# Reshaping a nanobody's interface with a nucleoplasmin-like domain

The starting design is a 116-residue nanobody modelled against a nucleoplasmin-like domain-containing protein from the plant family Nyssaceae. Every structure and binding effect described here comes from computation, not measurement.

Target sequence: MVFWGMEVQPGELSVCPMIRRGAKIYITQATLGDGPTEEKCILLCAGGRLRTPPIFLCSLPAGRKDSCPLNLEIDDEVIFSVAGERSIHISGFVRE

Starting nanobody: EVQLVESGGGLVQAGGSLRLFCAASGFTVENAIVAWLRQAPGKRREWVALIFRSGVTHYADSVKDRFTISRDNAKNTVSLQMNSLKPEDTAIYFCARYGDYGSSLWGQGTQVTVSS

The predicted pose of the binder on its target:
């Protein structure tokens, strides 16, 4: 198992990488990034091959809930985005 | 050399339409995730529309049912048809290709101005 993580910036799309055949990304946590705003931030995910529509994975109301456990195995071409003004860090591991 | 070049921007009245084009060189648009993003003055850049390698499309809520992204593999271009334009759509529009680990290639942008 190897650590994996990425920062999902507001206003941008973050493509979840395809590491290599037989390897999978497991996402275990979303953590609210730094910032001065009190707004809620929402992590969204959409998938291409399985046609997953944009869905809310985790809602992070700043100061009340700054992290959210996840249990995702990524087996699709997926992108992440943030609704809100702060970034969200997603982390986990790669396992073959 | 790998490049994206946007065109088709301009001035249009509210309720009008524009079609933006993104011409790619050095890679095949069919083999990439391509998106349109925009940045209004004083605001954060926001994504608008994307097309996956599979051809599946997604849109930001603010433009859904008004904008359409499409891909022309023969011309190696991606386009954005923008209908029912509003003053809030005024921005610099960028075409971007996304790769692994959030890597991206951006065009120079094209200005769209919607007057009331």
């Amino acid at each position: 198992m190897v650590f994996w993580g990425m920062e999902v910036q507001p206003g941008e799309l973050s493509v979840c990488p395809m590491i290599r055949r037989g390897a999978k990304i497991y996402i275990t946590q979303a953590t609210l990034g730094d910032g001065p705003t009190e707004e809620k931030c929402i992590l969204l995910c959409a998938g291409g091959r399985l046609r997953t529509p944009p869905i809310f994975l985790c809602s992070l109301p700043a100061g009340r809930k700054d992290s959210c456990p996840l249990n995702l195995e990524i087996d699709d071409e997926v992108i992440f985005s943030v609704a809100g003004e702060r970034s969200i860090h997603i982390s986990g591991f790669v396992r073959e | 050399e790998v490049q994206l070049v946007e065109s088709g921007g301009g001035l249009v009245q509210a309720g009008g339409s524009l079609r933006l084009f993104c011409a790619a060189s050095g890679f095949t648009v069919e083999n990439a995730i391509v998106a349109w993003l925009r940045q209004a003055p004083g605001k954060r850049r926001e994504w608008v529309a994307l097309i996956f390698r599979s051809g599946v499309t997604h849109y930001a809520d603010s433009v859904k049912d008004r904008f359409t992204i499409s891909r022309d593999n023969a011309k190696n271009t991606v386009s954005l048809q923008m209908n029912s334009l509003k003053p809030e759509d005024t921005a610099i529009y960028f075409c971007a290709r996304y790769g692994d680990y959030g890597s991206s290639l951006w065009g120079q942008g094209t200005q769209v101005t919607v007057s009331s």

Residues are numbered sequentially along each chain, without an antibody numbering scheme. The nanobody sits against the target using its three binding loops, CDR1 to CDR3, and part of its framework.

In CDR1, Ile33 touches the target's Val15 and Glu77. In CDR2, Leu50 and Phe52 cover the target's Ile79, Arg53 forms a salt bridge with its Glu77, and Ser54, Val56 and His58 line its stretch from Ala46 to Pro54. CDR3 places Tyr98 against the target's Leu13 and Val15, and Tyr101 against its Pro17. Framework residues Arg44, Arg45 and Trp47 meet the target's Pro10 to Leu13.

Each new design is built from, and compared with, the best so far, called the working design. Swaps are always in the binder.

## CDR1 and CDR3 near the target's Val15 and Pro17

Carrying Ile33Leu + Val34Ile, the nanobody is probably a stronger binder than the starting design. Ile33 touches the target's Val15 and Glu77, whereas Leu33 keeps only Glu77, and position 34 has no lasting target contact in either form. The contacts do not explain the gain, and neither swap can be credited alone. Both enter the working design.

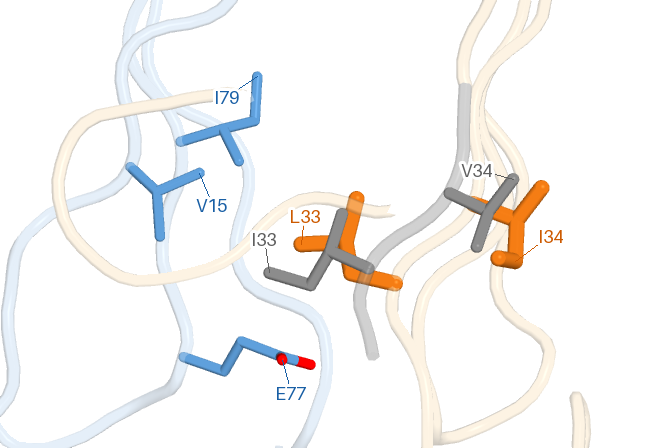
Ile33Leu + Val34Ile near the target's Val15, Glu77 and Ile79, with old side chains in gray, new ones in orange and target residues in blue. Dashes in these pictures mark polar contacts in a single prediction; the text counts only contacts that most of the models share.

Asp100Ser appears, in the prediction, to impair binding. In the working design, CDR3's Asp100 rests against the target's Pro17 and hydrogen-bonds to the backbone of its Met18, while the shorter serine only grazes them. The binder's Tyr101 also loses Pro17, and a new hydrogen bond from Arg44 to the backbone of the target's Pro10 seems not to compensate. Asp100 stays.

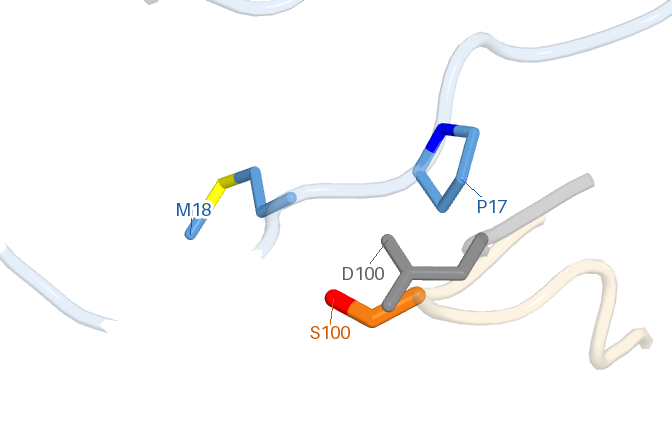
Asp100Ser beside the target's Pro17 and Met18.

## CDR2 and the target's loop around Gly48

Were the binder to take on Leu33Arg + Val56Tyr, the expected result would be a large loss of binding. Leu33 lies against the target's Glu77 and Val56 against its Arg51, but the variant has no reliable bound structure. Arginine beside glutamate looks attractive on paper, yet both replacements need extra room, and either could be responsible. The pair is dropped.

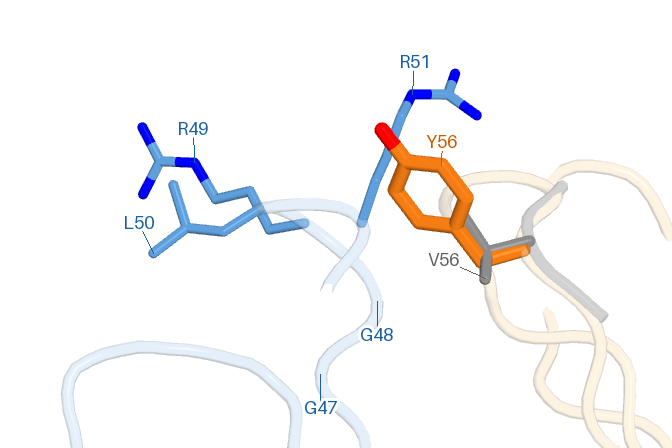
Val56Tyr, with the variant laid onto the earlier design's pose, beside the target's Gly47 to Arg51.

Against the target, Ser54Ile makes for a better predicted binder. Ser54 hydrogen-bonds to the backbone of the target's Gly48. Isoleucine gives that up to lie against Gly48 and Arg49, while the binder's His58 gains a hydrogen bond to the backbone of the target's Gly47. Glycine leaves the backbone exposed and arginine has a hydrocarbon stem, so a nonpolar side chain plausibly suits this polar-looking loop. Ile54 joins the working design.

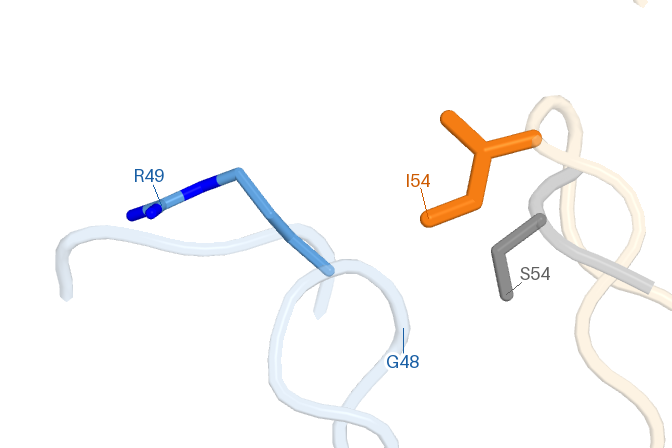
Ser54Ile against the target's Gly48 and Arg49.

In the Ile54Ser + Thr57Ile variant, predicted recognition of the target is far poorer than in the working design. The restored serine only skims the target's Gly48 and Glu77, and neither residue at position 57 holds a target contact. CDR3 loosens too: Asp100 leaves the target's Pro17, and Tyr101 leaves its Trp4 and Met6. Undoing Ser54Ile probably accounts for some of the loss, but Thr57Ile may contribute. Neither swap is kept.

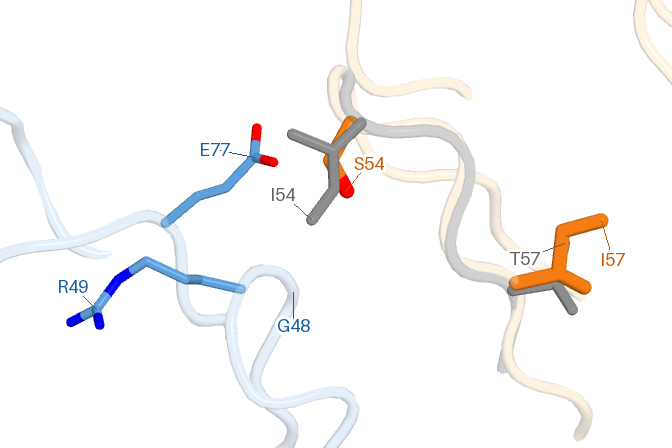
Ile54Ser + Thr57Ile near the target's Gly48, Arg49 and Glu77.

If His58Trp + Gly102Trp is tested, it should come out far behind the working design. His58 fits against the target's Ala46, Pro53 and Pro54 and hydrogen-bonds to the backbone at Gly47 and Thr52. Gly102, in CDR3, just brushes the target's Leu13 and Val15. With tryptophans in both places, no convincing complex emerges. Crowding or the loss of histidine's hydrogen bonds could be the cause, and both swaps are discarded.

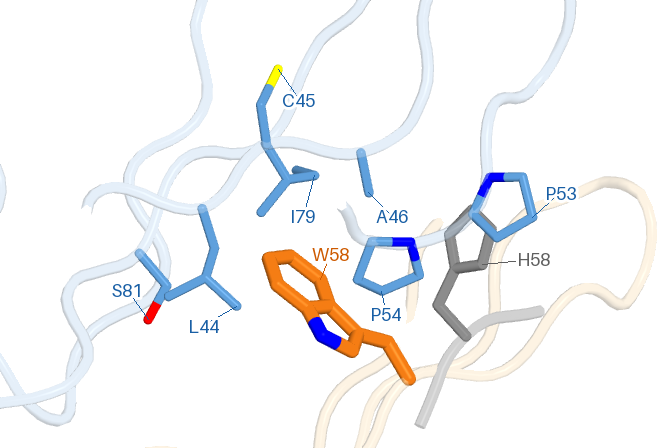
His58Trp among the target's Ala46, Pro53, Pro54, Ile79 and Ser81.

## The surface around the target's Val15, Pro17 and Ile79

Carrying Asp100Ser, now alongside Ile54, the nanobody is probably a much weaker binder than the working design. Serine again makes only glancing contact with the target's Pro17 and Met18, where aspartate provides packing and a hydrogen bond. In this version of CDR3, it seems to offer nothing in exchange. The working design is unchanged.

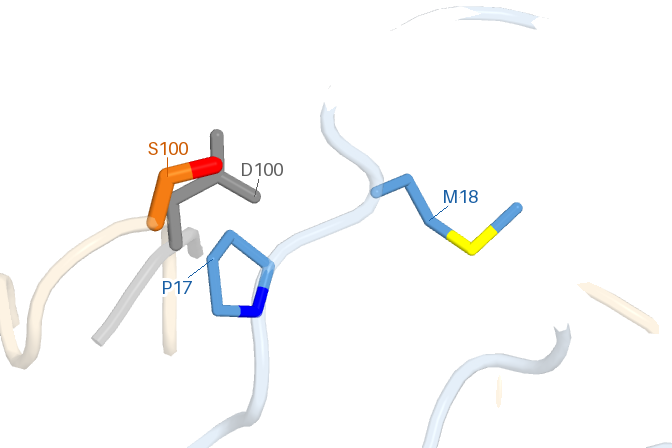
Asp100Ser next to the target's Pro17 and Met18.

Leu33Trp appears to impair modelled binding severely. In the current working design, Leu33 only lightly touches the target's Val15, Glu77 and Ile79, which might suggest a gap to fill. With tryptophan, however, the binder finds no dependable placement. The space probably suits a medium aliphatic side chain better than a rigid double ring, and Leu33 remains.

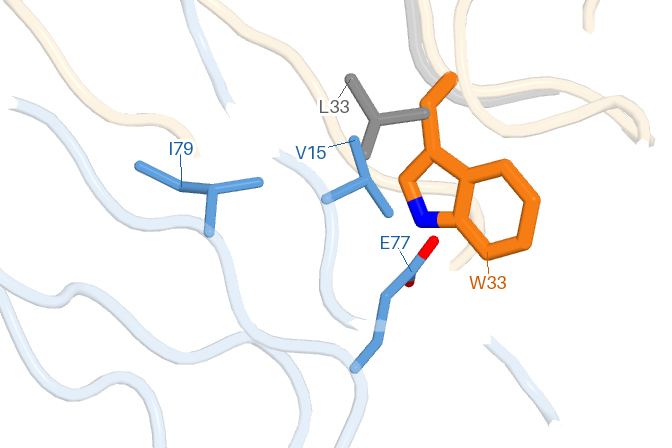
Leu33Trp, with the variant laid onto the earlier design's pose, near the target's Val15, Glu77 and Ile79.

Were the binder to take on Tyr98Val, the predicted result would be essentially no change in binding. Tyr98 hydrogen-bonds to the target's Glu12 and covers its Leu13 and Val15. Valine loses that bond but lies along Leu13, Ser14 and Val15. Elsewhere, the binder's Leu33 gains the target's Ile79, Arg44 its Glu85, and Arg45 a hydrogen bond to its Gly11 backbone. In return, Asp100 and Tyr101 lose their hydrogen bonds to the target backbone at Met18 and Val15, respectively. The changes seem to cancel, and the swap is not adopted.

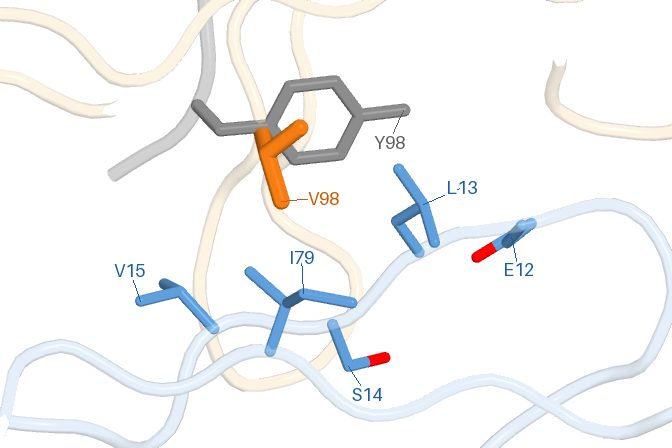
Tyr98Val beside the target's Glu12 to Val15 and Ile79.

Against the target, Phe52Tyr makes for a far worse binder in the model. CDR2's Phe52 nestles among the target's Gly47, Gly48, Glu77 and Ile79. Tyrosine adds just a hydroxyl, yet the bound arrangement becomes uncertain. A buried hydroxyl needs both space and a hydrogen-bond partner, and this site may lack one or both. Phe52 is retained.

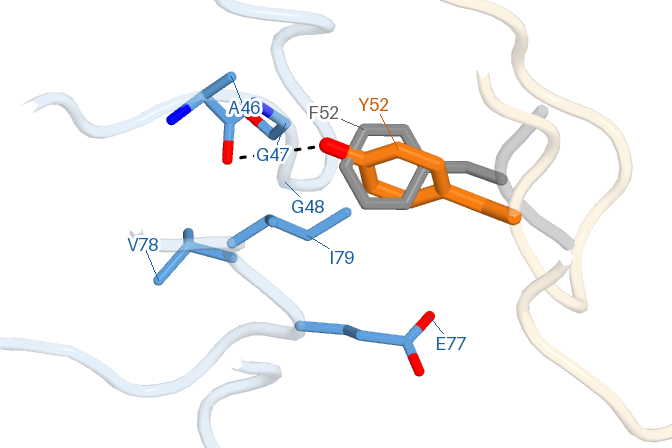
Phe52Tyr between the target's Ala46 to Gly48 and Glu77 to Ile79.

In the Arg53Asn + Asp100Val variant, recognition of the target is expected to be far poorer than in the working design. Arg53 holds the target's Glu77 through packing, a backbone hydrogen bond and a salt bridge, which neutral asparagine cannot form. Valine's side chain likewise cannot reproduce Asp100's hydrogen bond to the target's Met18. No trustworthy complex is obtained, and the two effects cannot be separated. The pair is set aside.

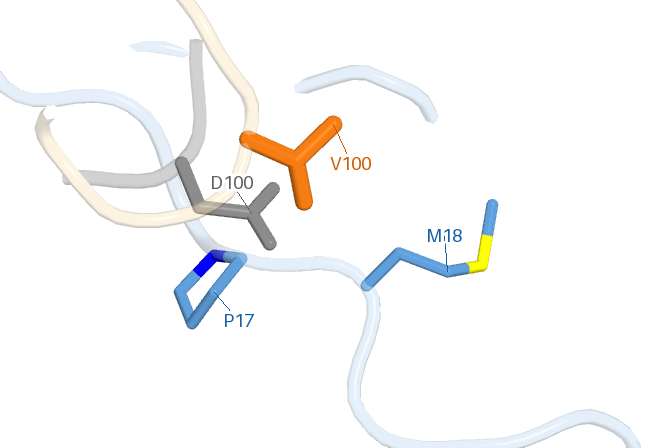
Asp100Val, with the variant laid onto the earlier design's pose, beside the target's Pro17 and Met18.

## CDR3 and CDR1 around the target's Leu13 to Pro17

If Tyr98Val + Asp100Ser is tested, it should come out ahead of the working design. Val98 again trades tyrosine's bond to the target's Glu12 for a fit along Leu13 to Val15. Ser100 gives up aspartate's bond to the target's Met18, but this time stays against Pro17 and hydrogen-bonds to the Val15 backbone. The binder's Leu33 gains the target's Ile79 and Arg45 engages its Gly11, while His58 loses its Ala46 and Tyr101 loses the backbone bond to its Val15.

Separately, one swap is predicted to be neutral and the other harmful, so the benefit belongs to the combination. The smaller residue at 98 may let the loop settle where serine can reach a new partner. Both swaps enter the working design.

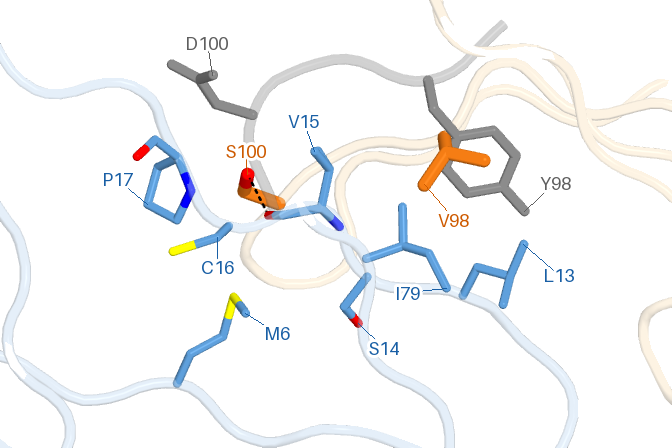
Tyr98Val + Asp100Ser along the target's Leu13 to Pro17, with Met6 and Ile79 also drawn.

Carrying Ala35Val + Tyr101Ser, the nanobody is probably a far weaker binder than the working design. Ala35 hardly reaches the target's Leu13, whereas Tyr101 hydrogen-bonds to its Trp4 and spreads over its Met6 and Pro17. The variant cannot be placed with confidence. Serine is likely too small to span that patch, although valine at 35 could also interfere. Neither is carried forward.

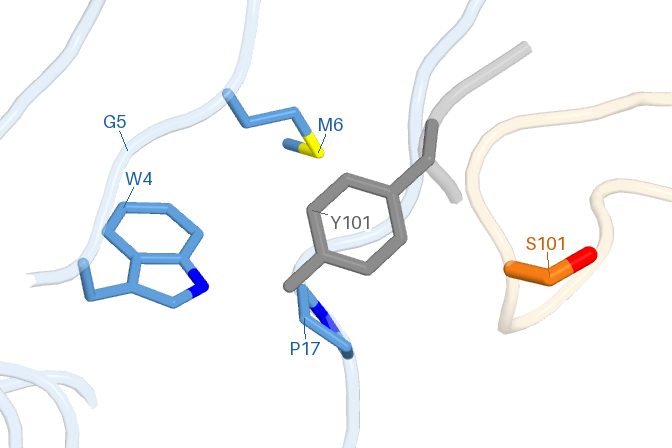
Tyr101Ser, with the variant laid onto the earlier design's pose, near the target's Trp4, Gly5, Met6 and Pro17.

Val98Gly + Gly99Trp appears, by computation, to impair binding greatly. Val98 covers the target's Leu13 to Val15, and Gly99 forms a backbone-to-backbone hydrogen bond with its Val15. The swaps remove a fitted side chain and add a large one where the two backbones meet. Either might explain why no credible complex results, and the working design stands.

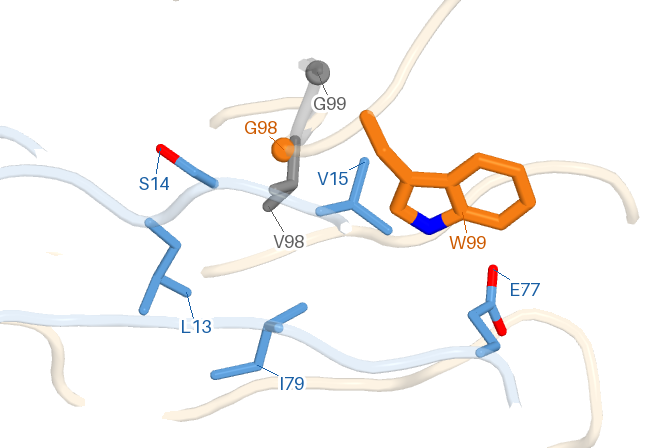
Val98Gly + Gly99Trp, with the variant laid onto the earlier design's pose, near the target's Leu13 to Val15, Glu77 and Ile79.

Were the binder to take on Val29Ile, the expected result would be no appreciable change in binding. This CDR1 position makes no sustained contact with the target as either residue, so the extra carbon presumably has nothing there to engage. Val29 stays.

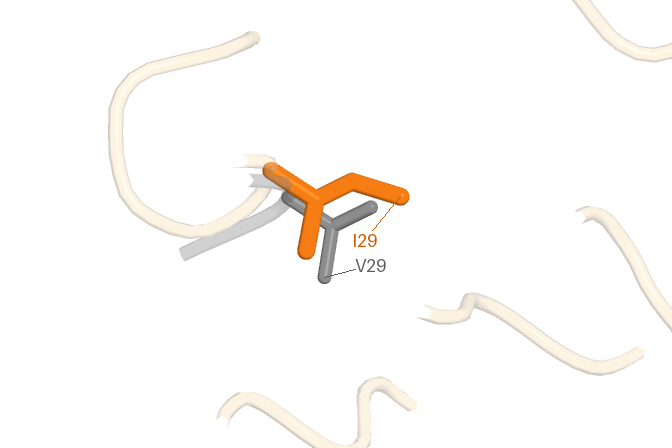
Val29Ile, with no target residue close enough to be drawn.

Against the target, Gly99Trp + Tyr101Gln makes for a much worse predicted binder. Trp99 only grazes the target's Val15, without glycine's backbone bond, and Gln101 keeps none of tyrosine's contacts with its Trp4, Met6 and Pro17. The binder's Ser100, Arg45 and Trp106 also lose contacts with the target's Val15, Gly11 and Glu12, respectively. This suggests that the whole edge of the interface loosens, though neither swap can be singled out. Both are rejected.

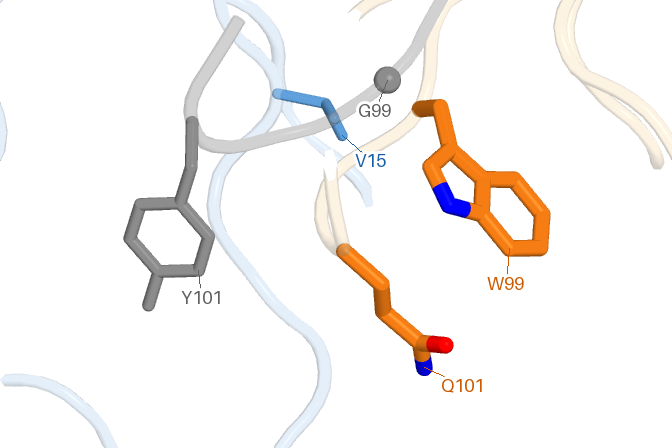
Gly99Trp + Tyr101Gln, with the old binder laid onto the new pose, beside the target's Val15.

## The nonpolar contacts of CDR2 and CDR3

In the Ile54Trp + Ser100Trp variant, modelled recognition of the target is far poorer than in the working design. Ile54 fits against the target's Gly48 and Arg49, while Ser100 tucks beside its Pro17 and bonds to its Val15 backbone. The variant yields no well-defined complex. Tryptophan may be too large at either site, and it lacks serine's hydroxyl. The pair is not kept.

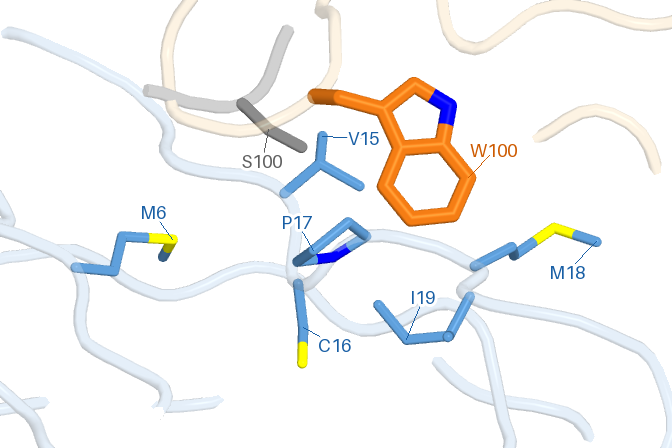
Ser100Trp among the target's Met6 and Val15 to Ile19.

If Val98Gly + Tyr101Arg is tested, it should come out far behind the working design. Glycine removes the side chain covering the target's Leu13 to Val15, and arginine puts a flexible, charged group where a ring rests on its Met6 and Pro17. The binder's position becomes doubtful, perhaps through lost nonpolar contact at either site. Both swaps are dropped.

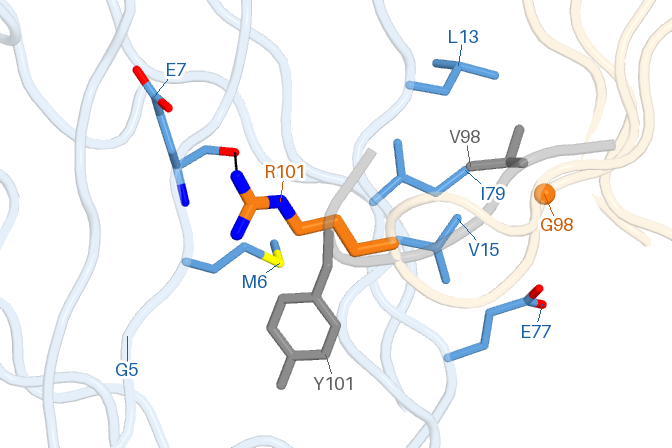
Val98Gly + Tyr101Arg near the target's Met6, Glu7, Leu13, Val15 and Ile79.

Carrying Leu50Arg, the nanobody is probably a much weaker binder than the working design. The binder's Leu50 sits against the target's Ile79, and with arginine no reliable docking is found. Burying a long, charged side chain on this largely nonpolar surface is likely to be costly. Leu50 stays.

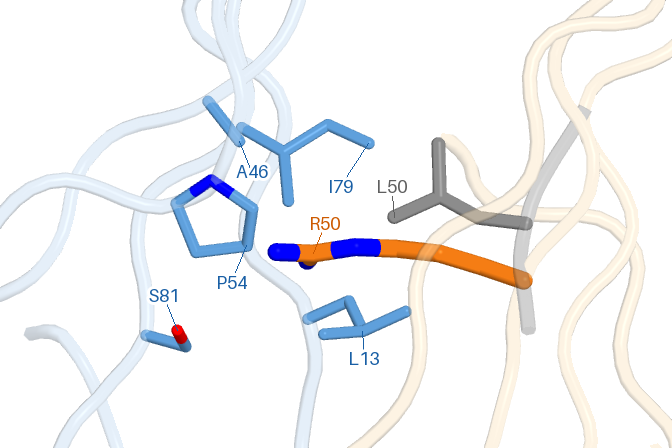
Leu50Arg among the target's Leu13, Ala46, Pro54, Ile79 and Ser81.

## The interface as a whole

The best design overall carries Ile33Leu + Val34Ile + Ser54Ile + Tyr98Val + Asp100Ser. It is predicted to bind far better than the starting design, although its modelled interface is only moderately confident.

Final nanobody: EVQLVESGGGLVQAGGSLRLFCAASGFTVENALIAWLRQAPGKRREWVALIFRIGVTHYADSVKDRFTISRDNAKNTVSLQMNSLKPEDTAIYFCARVGSYGSSLWGQGTQVTVSS

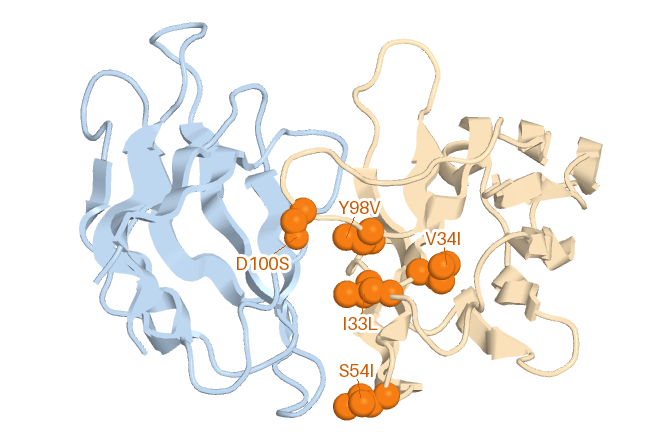
The whole final complex, with the target in pale blue, the binder in pale orange and the side chains that differ from the start as orange spheres.

Around the target's Ile79, the predictions favor nonpolar binder side chains of well-matched size: leucine at 33 and 50, and phenylalanine at 52. Along the target's Gly48 loop, they prefer isoleucine to serine at 54. The binder's Arg53 salt bridge to the target's Glu77 and His58's hydrogen bonds to the target backbone look worth preserving, though each residue is replaced only alongside another swap.

Along the target's Leu13 to Pro17, the predictions favor a compact CDR3, with Val98 and Ser100 introduced together and Gly99 bonding backbone to backbone. Tyr101 supplies a ring and a hydrogen bond for the target's Trp4, Met6 and Pro17 patch, and every paired swap that removes it fares badly. The framework's Arg44, Arg45, Trp47 and Trp106 complete the interface around the target's Pro10 to Leu13, with Arg44 forming a salt bridge to its Glu85.

The clearest things to avoid are a charge at binder position 50, a hydroxyl on the ring at 52, a bulky ring at 33, and serine at 100 while 98 is still tyrosine. Every design that adds a tryptophan is predicted to bind far worse, which suggests that this surface rewards close fit more than added bulk.